# A nanobody at the N-terminal loop and strand of an NTF2-family protein

A proline in the N-terminal loop of the target, a nuclear transport factor 2 family protein from Actinomycetes, presents a rigid, nonpolar ring to the binder. Nearby runs a strand in which acidic residues mingle with valines. The binder is a nanobody, numbered here sequentially along its chain. All structures and binding effects described are computed predictions, not laboratory measurements.

Target sequence: MPDLPAPAAQAWDAIDRRDWADLRPLLHPYLHWHDRDVALRGRSHVMAHLADHPTPRPPDEVEVRDGQVYRWVRRLLPRPGVRNR

Starting nanobody: QVQLVESGGGSVQAGGSLRLSCAASGSLSSFLATAWFRQAPGKGREGVAVIGNKTDYADAVKGRFTISQDNAKNTLYLQMNSLKPEDTAMYYCAASNFWSARRSAFDFALYNYWGQGTQVTVSS

The predicted pose of the binder on its target:
């Protein structure tokens, strides 16, 4: 079980519940968001993206500032079975 | 810009006890991890105890040391019992805004806030 820190765990839960009012105060206004090959900046841009997409997997790295999620990073990993042919 | 200041160090005979305190100028509950590290002369800085998602201890201090945190007072503590000469070191309070699924909470590279340290000397 991943042990996400509280602000990130709460943010992920709010995303999964599609509760944008709960989500907004958990995110830093200048949020840096990296979900594999998607890179976004700014809380409003990230929230708009999340509203139009399925719940992402949890992040691999988190940075917090002022009690809010400031960086959210899920790294792009090589997939098993991907071949050049 | 949180400042961390340690106190409570000193000299003690083997078998004795000390309680270290770390006063923070800001909210400790805002960090993802708080920890005590130590460094003996000629050695690297090593993790002693950490409060993150879980509380954990280095094997060398399990059962003897207790980390605790009072968020209302913004103070981190290390209760050190049954002290041994090998516990002699400079003890540092540390805090981190970072979390990684792939790094140990004892990894000093995760910690970006540090106190200046307090000396603990344990004599036979």
């Amino acid at each position: 079980m991943p042990d996400l820190p509280a602000p990130a765990a709460q943010a992920w839960d709010a995303i999964d519940r599609r509760d944008w009012a709960d989500l907004r105060p958990l995110l830093h206004p200048y949020l840096h968001w990296h979900d594999r090959d998607v890179a976004l900046r700014g809380r409003s841009h990230v929230m708009a993206h999340l509203a139009d997409h399925p719940t992402p997997r949890p992040p691999d790295e988190v940075e917090v500032r002022d009690g809010q999620v400031y960086r959210w990073v899920r790294r792009l990993l090589p997939r098993p079975g991907v071949r050049n042919r | 810009q949180v400042q961390l200041v340690e106190s409570g160090g000193g000299s003690v005979q083997a078998g004795g006890s000390l309680r270290l305190s770390c006063a923070a100028s800001g909210s400790l509950s805002s960090f993802l991890a708080t920890a005590w590290f130590r460094q003996a002369p000629g050695k690297g800085r090593e993790g002693v105890a950490v409060i993150g998602n879980k509380t954990d201890y280095a094997d060398a201090v399990k059962g003897r040391f207790t980390i605790s945190q009072d968020n209302a007072k913004n103070t981190l503590y290390l209760q050190m019992n049954s002290l041994k000469p090998e516990d002699t070191a400079m003890y540092y309070c540390a805090a981190s805004n970072f979390w990684s699924a792939r790094r140990s909470a004892f990894d000093f590279a995760l910690y970006n806030y540090w106190g200046q340290g307090t000396q603990v000397t344990v004599s036979s």

The proline is target P5, and the strand spans D60 to V64. In the starting model, the nanobody's CDR3 follows this strand, with backbone hydrogen bonds from N97, W99 and A101 to target V64, V62 and D60, respectively. Nanobody L32 in CDR1 touches P5, and N53 in CDR2 meets target D3. Each trial alters the parent sequence, meaning the best design so far.

## CDR1 and CDR2 beside the target's loops

Trial 1 combines S30I in CDR1 with N53S in CDR2, and predicted affinity increases. Nanobody S30 only grazes target V64, whereas the larger, nonpolar isoleucine rests against the loop at D66 and G67. S53, like the asparagine before it, hydrogen-bonds to target D3, and it also touches L4 and P5. Nanobody R102 now lies near target R75, a like charge. Either replacement could account for the gain, and both enter the parent sequence.

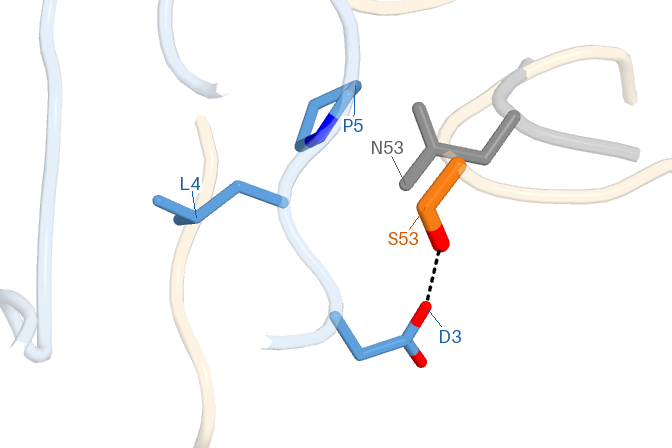
N53S beside target D3, L4 and P5, with the old side chain gray, the new one orange and target residues blue. Here and below, any dashes link polar atoms that lie close in one sampled model; some don't hold up in repeat predictions, and the text doesn't count them.

Trial 2 pairs L32F in CDR1 with R102G in CDR3, giving a large predicted loss. Nanobody L32 sits among target P5, P7, V62 and V64, a nonpolar patch that suits leucine. The variant cannot be placed reliably on the target. A rigid ring may fit this patch poorly, or glycine may loosen CDR3 even as it removes the charge near R75. Neither replacement is kept.

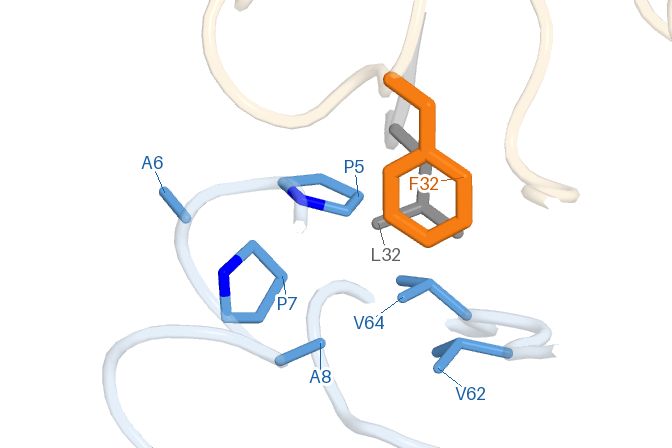
L32F among target P5, P7, V62 and V64.

## CDR3 along the strand

Trial 3 makes the replacement W99K, which is predicted to impair binding severely. The nanobody's tryptophan spans target L4 and P5 on the loop and D60, E61 and V62 on the strand. With lysine, no dependable binding pose emerges. A positive charge might seem suited to these acidic neighbors, but it apparently cannot substitute for the broad indole ring, so W99 stays.

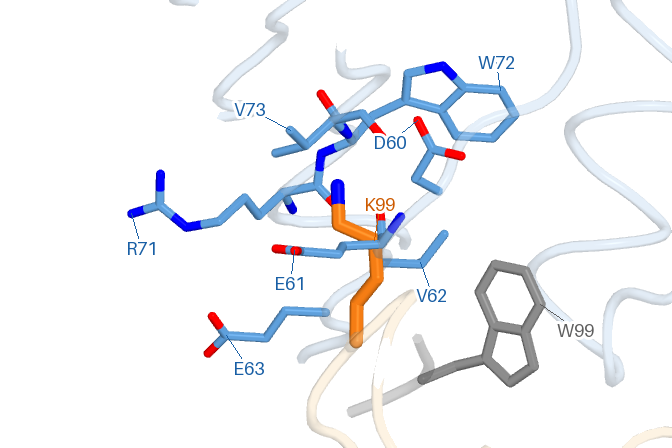
W99K near target D60, E61 and V62, with the variant laid onto the earlier design's pose.

In trial 4, N97L and F98A together bring a steep decrease in predicted affinity. Nanobody L97 keeps the backbone hydrogen bond to target V64 but loses the asparagine's packing there. F98 lies against target E63, while the short alanine scarcely reaches it. Further off, I30 loses target G67, L32 loses P7, and S53 loses its hydrogen bond to D3. Backbone pairing alone seems insufficient to seat the nanobody, and the pair is discarded.

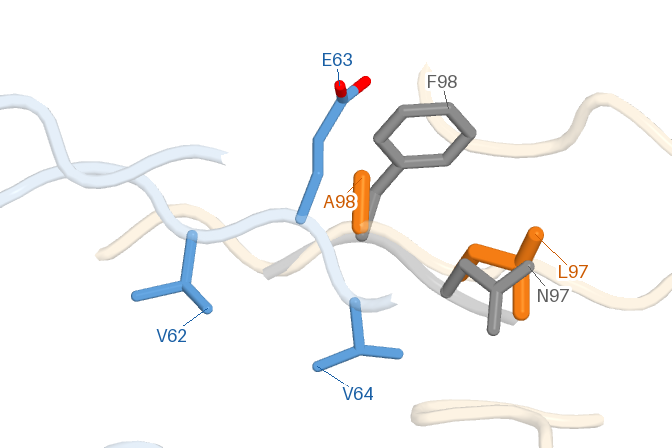
N97L and F98A beside target V62, E63 and V64.

## Small residues facing the proline and the acidic pair

Trial 5 tests G52L in CDR2, and the result is a predicted loss. Leucine presses against target P5, which the glycine only brushes. However, the neighboring nanobody S53 gives up its hydrogen bond to D3 and its contacts with L4 and P5. The bulky side chain probably displaces its neighbor, costing more than it adds. The parent sequence keeps G52.

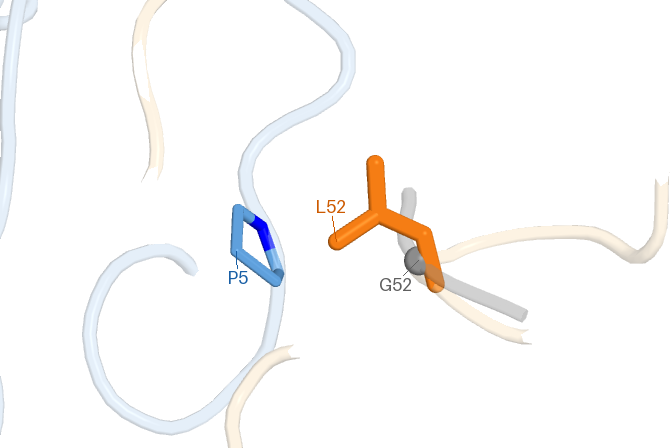
G52L next to target P5.

Trial 6 introduces S100R in CDR3, and predicted affinity decreases sharply. The nanobody's serine makes only glancing contact with target D60 and E61. Arginine packs against E61 without forming a salt bridge, and W99 gains packing and a hydrogen bond at target D3. Meanwhile I30 loses G67, L32 loses V62, and S53 loses its bond to D3. Serine may suit the local shape of CDR3 in a way that arginine does not, and it is retained.

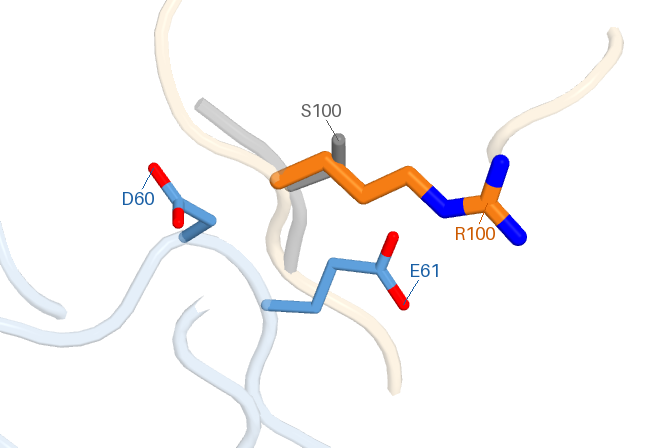
S100R beside target D60 and E61.

## The nonpolar patch and its CDR2 edge

Trial 7 joins L32E to R102S, with a large predicted loss. The model finds no convincing placement for this variant. Glutamate would put a charge among the target's prolines and valines, where shedding water is costly, while serine removes the nanobody charge near target R75. A poor match at position 32 is plausible, though R102 also changes, as in trial 2. Both replacements are dropped.

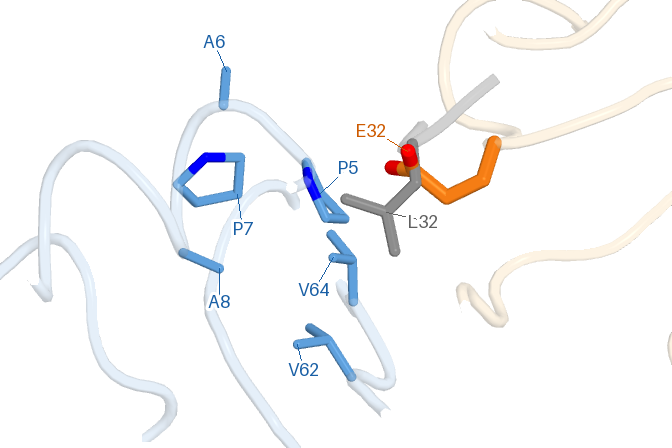
L32E among target P5, P7, V62 and V64.

Trial 8 combines L32F with G52A and is predicted to impair binding greatly. Both nanobody positions border target P5, and again the pose is uncertain. R102 is intact this time, so the common thread with trials 2 and 7 is the removal of L32. This suggests that the patch favors leucine's shape as well as its nonpolar character. The parent sequence is unchanged.

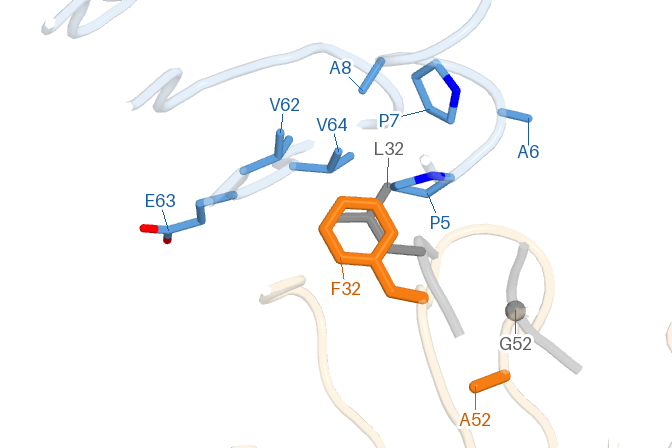
L32F and G52A around target P5, P7, V62 and V64.

Trial 9 makes G52A and T55I, both in CDR2, and yields a predicted gain. Nanobody A52, like glycine, just brushes target P5, and neither threonine nor isoleucine at position 55 touches the target consistently. W99 gains a hydrogen bond to the backbone of target D3, while S53 loses contact with L4. An indirect adjustment of CDR2 is possible, but the credit cannot be divided. Both replacements are carried forward, and the tolerance of alanine points further to L32F as the problem in trial 8.

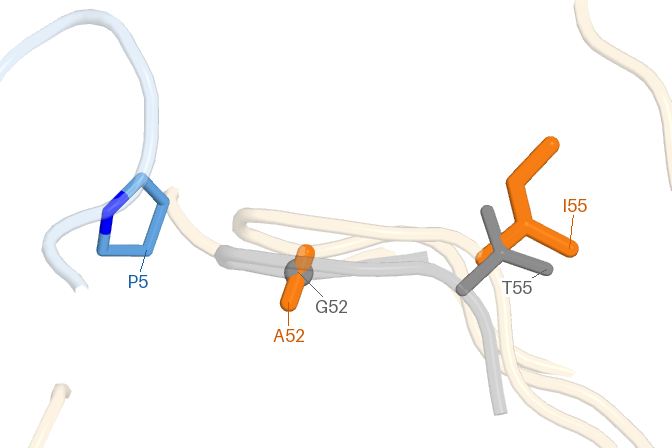
G52A and T55I, with target P5.

## The strand backbone and the CDR1 rim

In trial 10, W99P and A101V cause a large decrease in predicted affinity. No reliable pose remains. Proline lacks both the indole ring and the backbone NH with which nanobody W99 could pair with target V62. The branched valine may also crowd target D60, where A101 packs and hydrogen-bonds. Neither replacement is adopted.

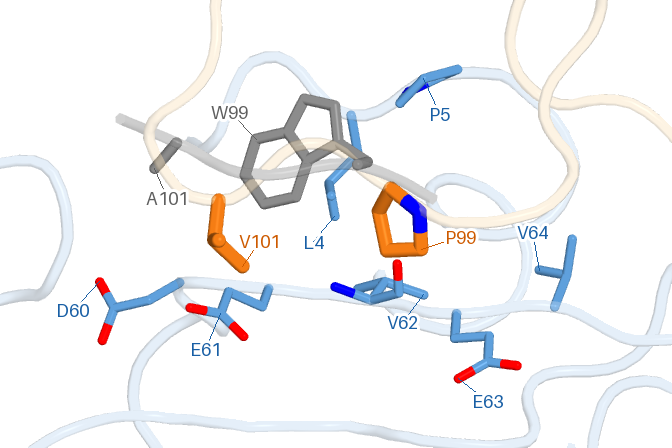
W99P and A101V near target P5, D60, E61 and V62, with the variant laid onto the earlier design's pose.

Trial 11 makes the replacement F31H in CDR1, which is predicted to improve binding. The nanobody's phenylalanine skims target P7, and histidine skims both A6 and P7. Such faint contacts do not explain the gain, although a more polar ring may suit a position at the rim. H31 joins the parent sequence.

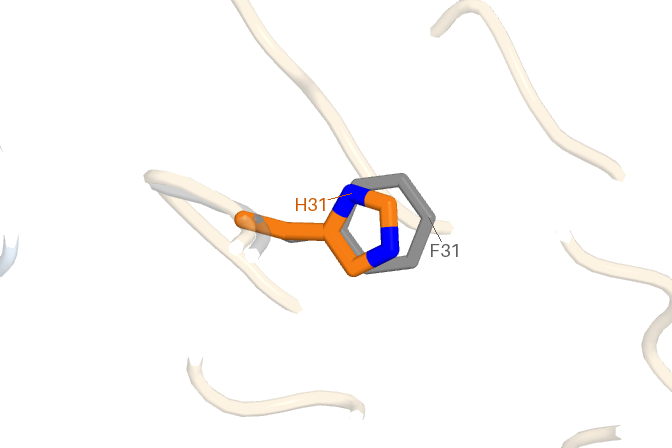
F31H, with no target residue close enough to be drawn.

## Around the target's aspartates and glutamate

Trial 12 pairs S53N with W99Y, and a large predicted loss follows. Nanobody N53 still hydrogen-bonds to target D3. Y99 keeps the backbone bond to V62 and packs against L4, P5 and V62, but lacks tryptophan's hydrogen bond to D3 and its packing on D3, D60 and E61. L32 also loses a contact that the parent sequence now makes with target A8. The smaller ring probably bridges loop and strand less well, though S53N may contribute. Both are set aside.

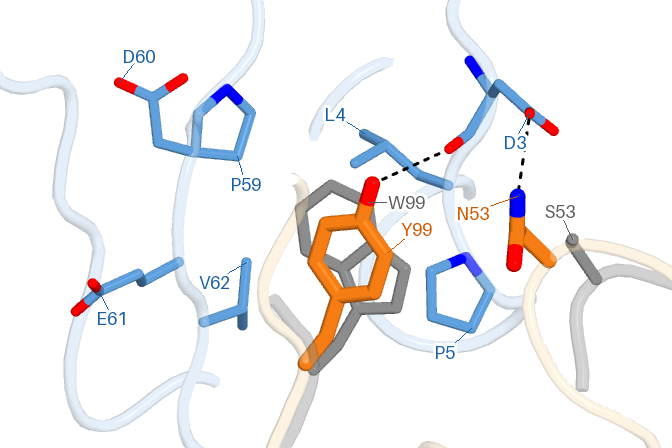
W99Y and S53N near target D3, L4, P5, D60, E61 and V62.

Trial 13 combines S53H with S100E, and predicted affinity decreases. Nanobody H53 touches target D3 but loses serine's hydrogen bond and its contact with P5. E100 packs against target E61, bringing two negative charges together. Either effect could be costly, and both serines stay.

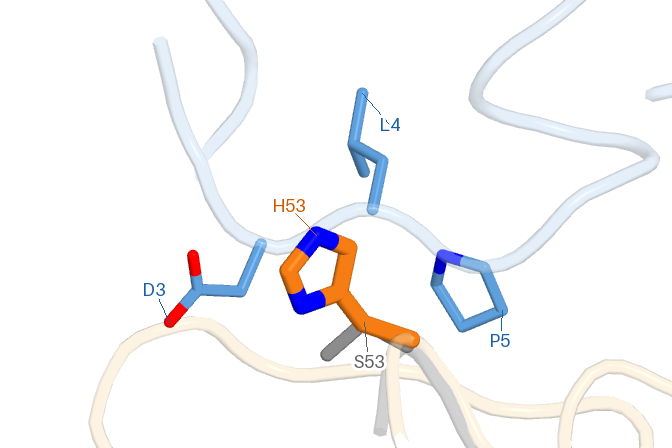
S53H beside target D3, L4 and P5.

Trial 14 brings S100G and A101K into CDR3, for a predicted loss. Nanobody G100 remains barely in contact with target D60 and E61. K101 preserves alanine's backbone bond and packing at D60 but adds no salt bridge. S53 regains target L4, while L32 loses A8 and W99 loses its bond to D3. Added flexibility or the longer side chain may unsettle CDR3, and the pair is not kept.

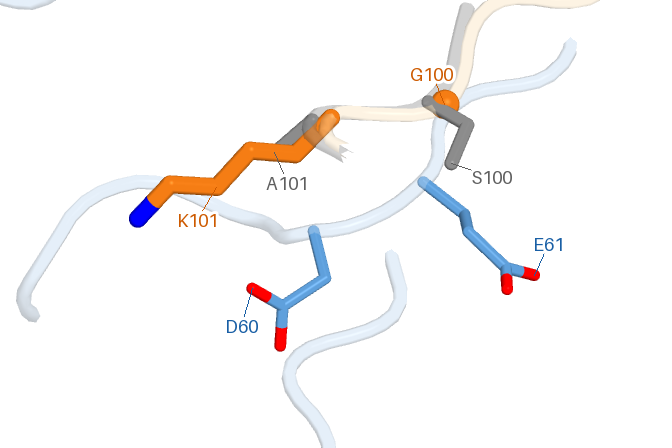
A101K and S100G beside target D60 and E61.

Trial 15 tests S100Y, which is predicted to impair binding. Tyrosine packs against target E61 more closely than serine does, while nanobody L32 loses A8. Arginine, glutamate and tyrosine all add contact with E61, yet none of their variants brings a predicted gain. A small residue that preserves the loop's shape seems preferable, so S100 remains.

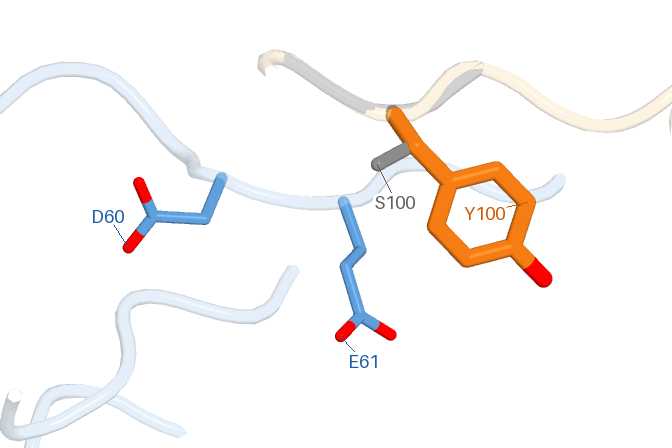
S100Y beside target D60 and E61.

Trial 16 makes I30S and S53N, restoring two starting residues, and predicted affinity falls steeply. Nanobody S30 only grazes target D66 and G67, where isoleucine packs. N53 keeps a hydrogen bond to D3 and touches L4 and P5, but L32 loses A8 and W99 loses its bond to D3. The lost isoleucine packing is a plausible cause, although, as in trial 1, the two positions change together. The parent sequence keeps I30 and S53.

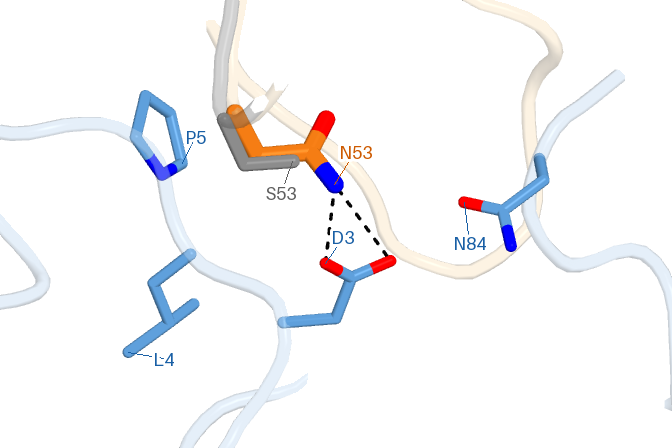
S53N beside target D3, L4 and P5.

## The whole interface

The best design is the one from trial 11, carrying S30I, F31H, G52A, N53S and T55I. It shows a large predicted gain over the starting nanobody, and its interface is modelled with confidence.

Final nanobody: QVQLVESGGGSVQAGGSLRLSCAASGSLSIHLATAWFRQAPGKGREGVAVIASKIDYADAVKGRFTISQDNAKNTLYLQMNSLKPEDTAMYYCAASNFWSARRSAFDFALYNYWGQGTQVTVSS

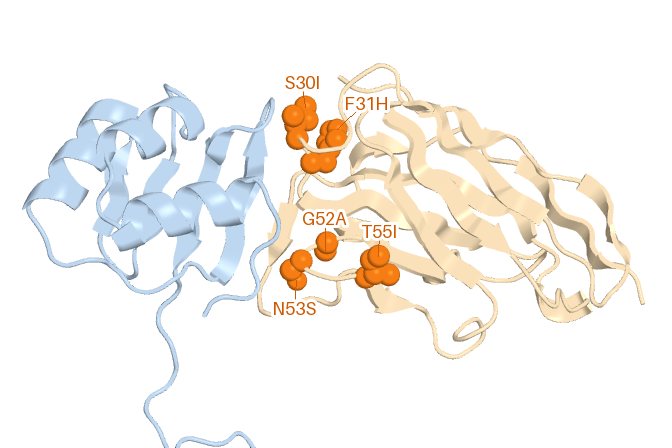
The final complex, with the target pale blue, the nanobody pale orange and side chains that differ from the start as orange spheres.

The predictions favor a CDR3 that pairs its backbone with target D60, V62 and V64 through A101, W99 and N97, with F98 lying against E63. Tryptophan at nanobody position 99 bridges this strand and the N-terminal loop, while leucine at 32 fits the patch of target P5, P7, A8, V62 and V64.

Around this core, the predictions favor histidine at nanobody position 31 and serine at 100. They also favor two pairs whose members are not tested singly: I30 against target D66 and G67 together with S53 bonded to D3, and a small A52 together with I55.

The modelled results argue against bulk at nanobody positions 52 and 100, an aromatic or acidic residue at 32, and giving up W99 or the N97 and F98 pair. Although the strand is acidic, no variant adding a positive charge beside it is predicted to improve binding, and preserving the fit appears to matter more.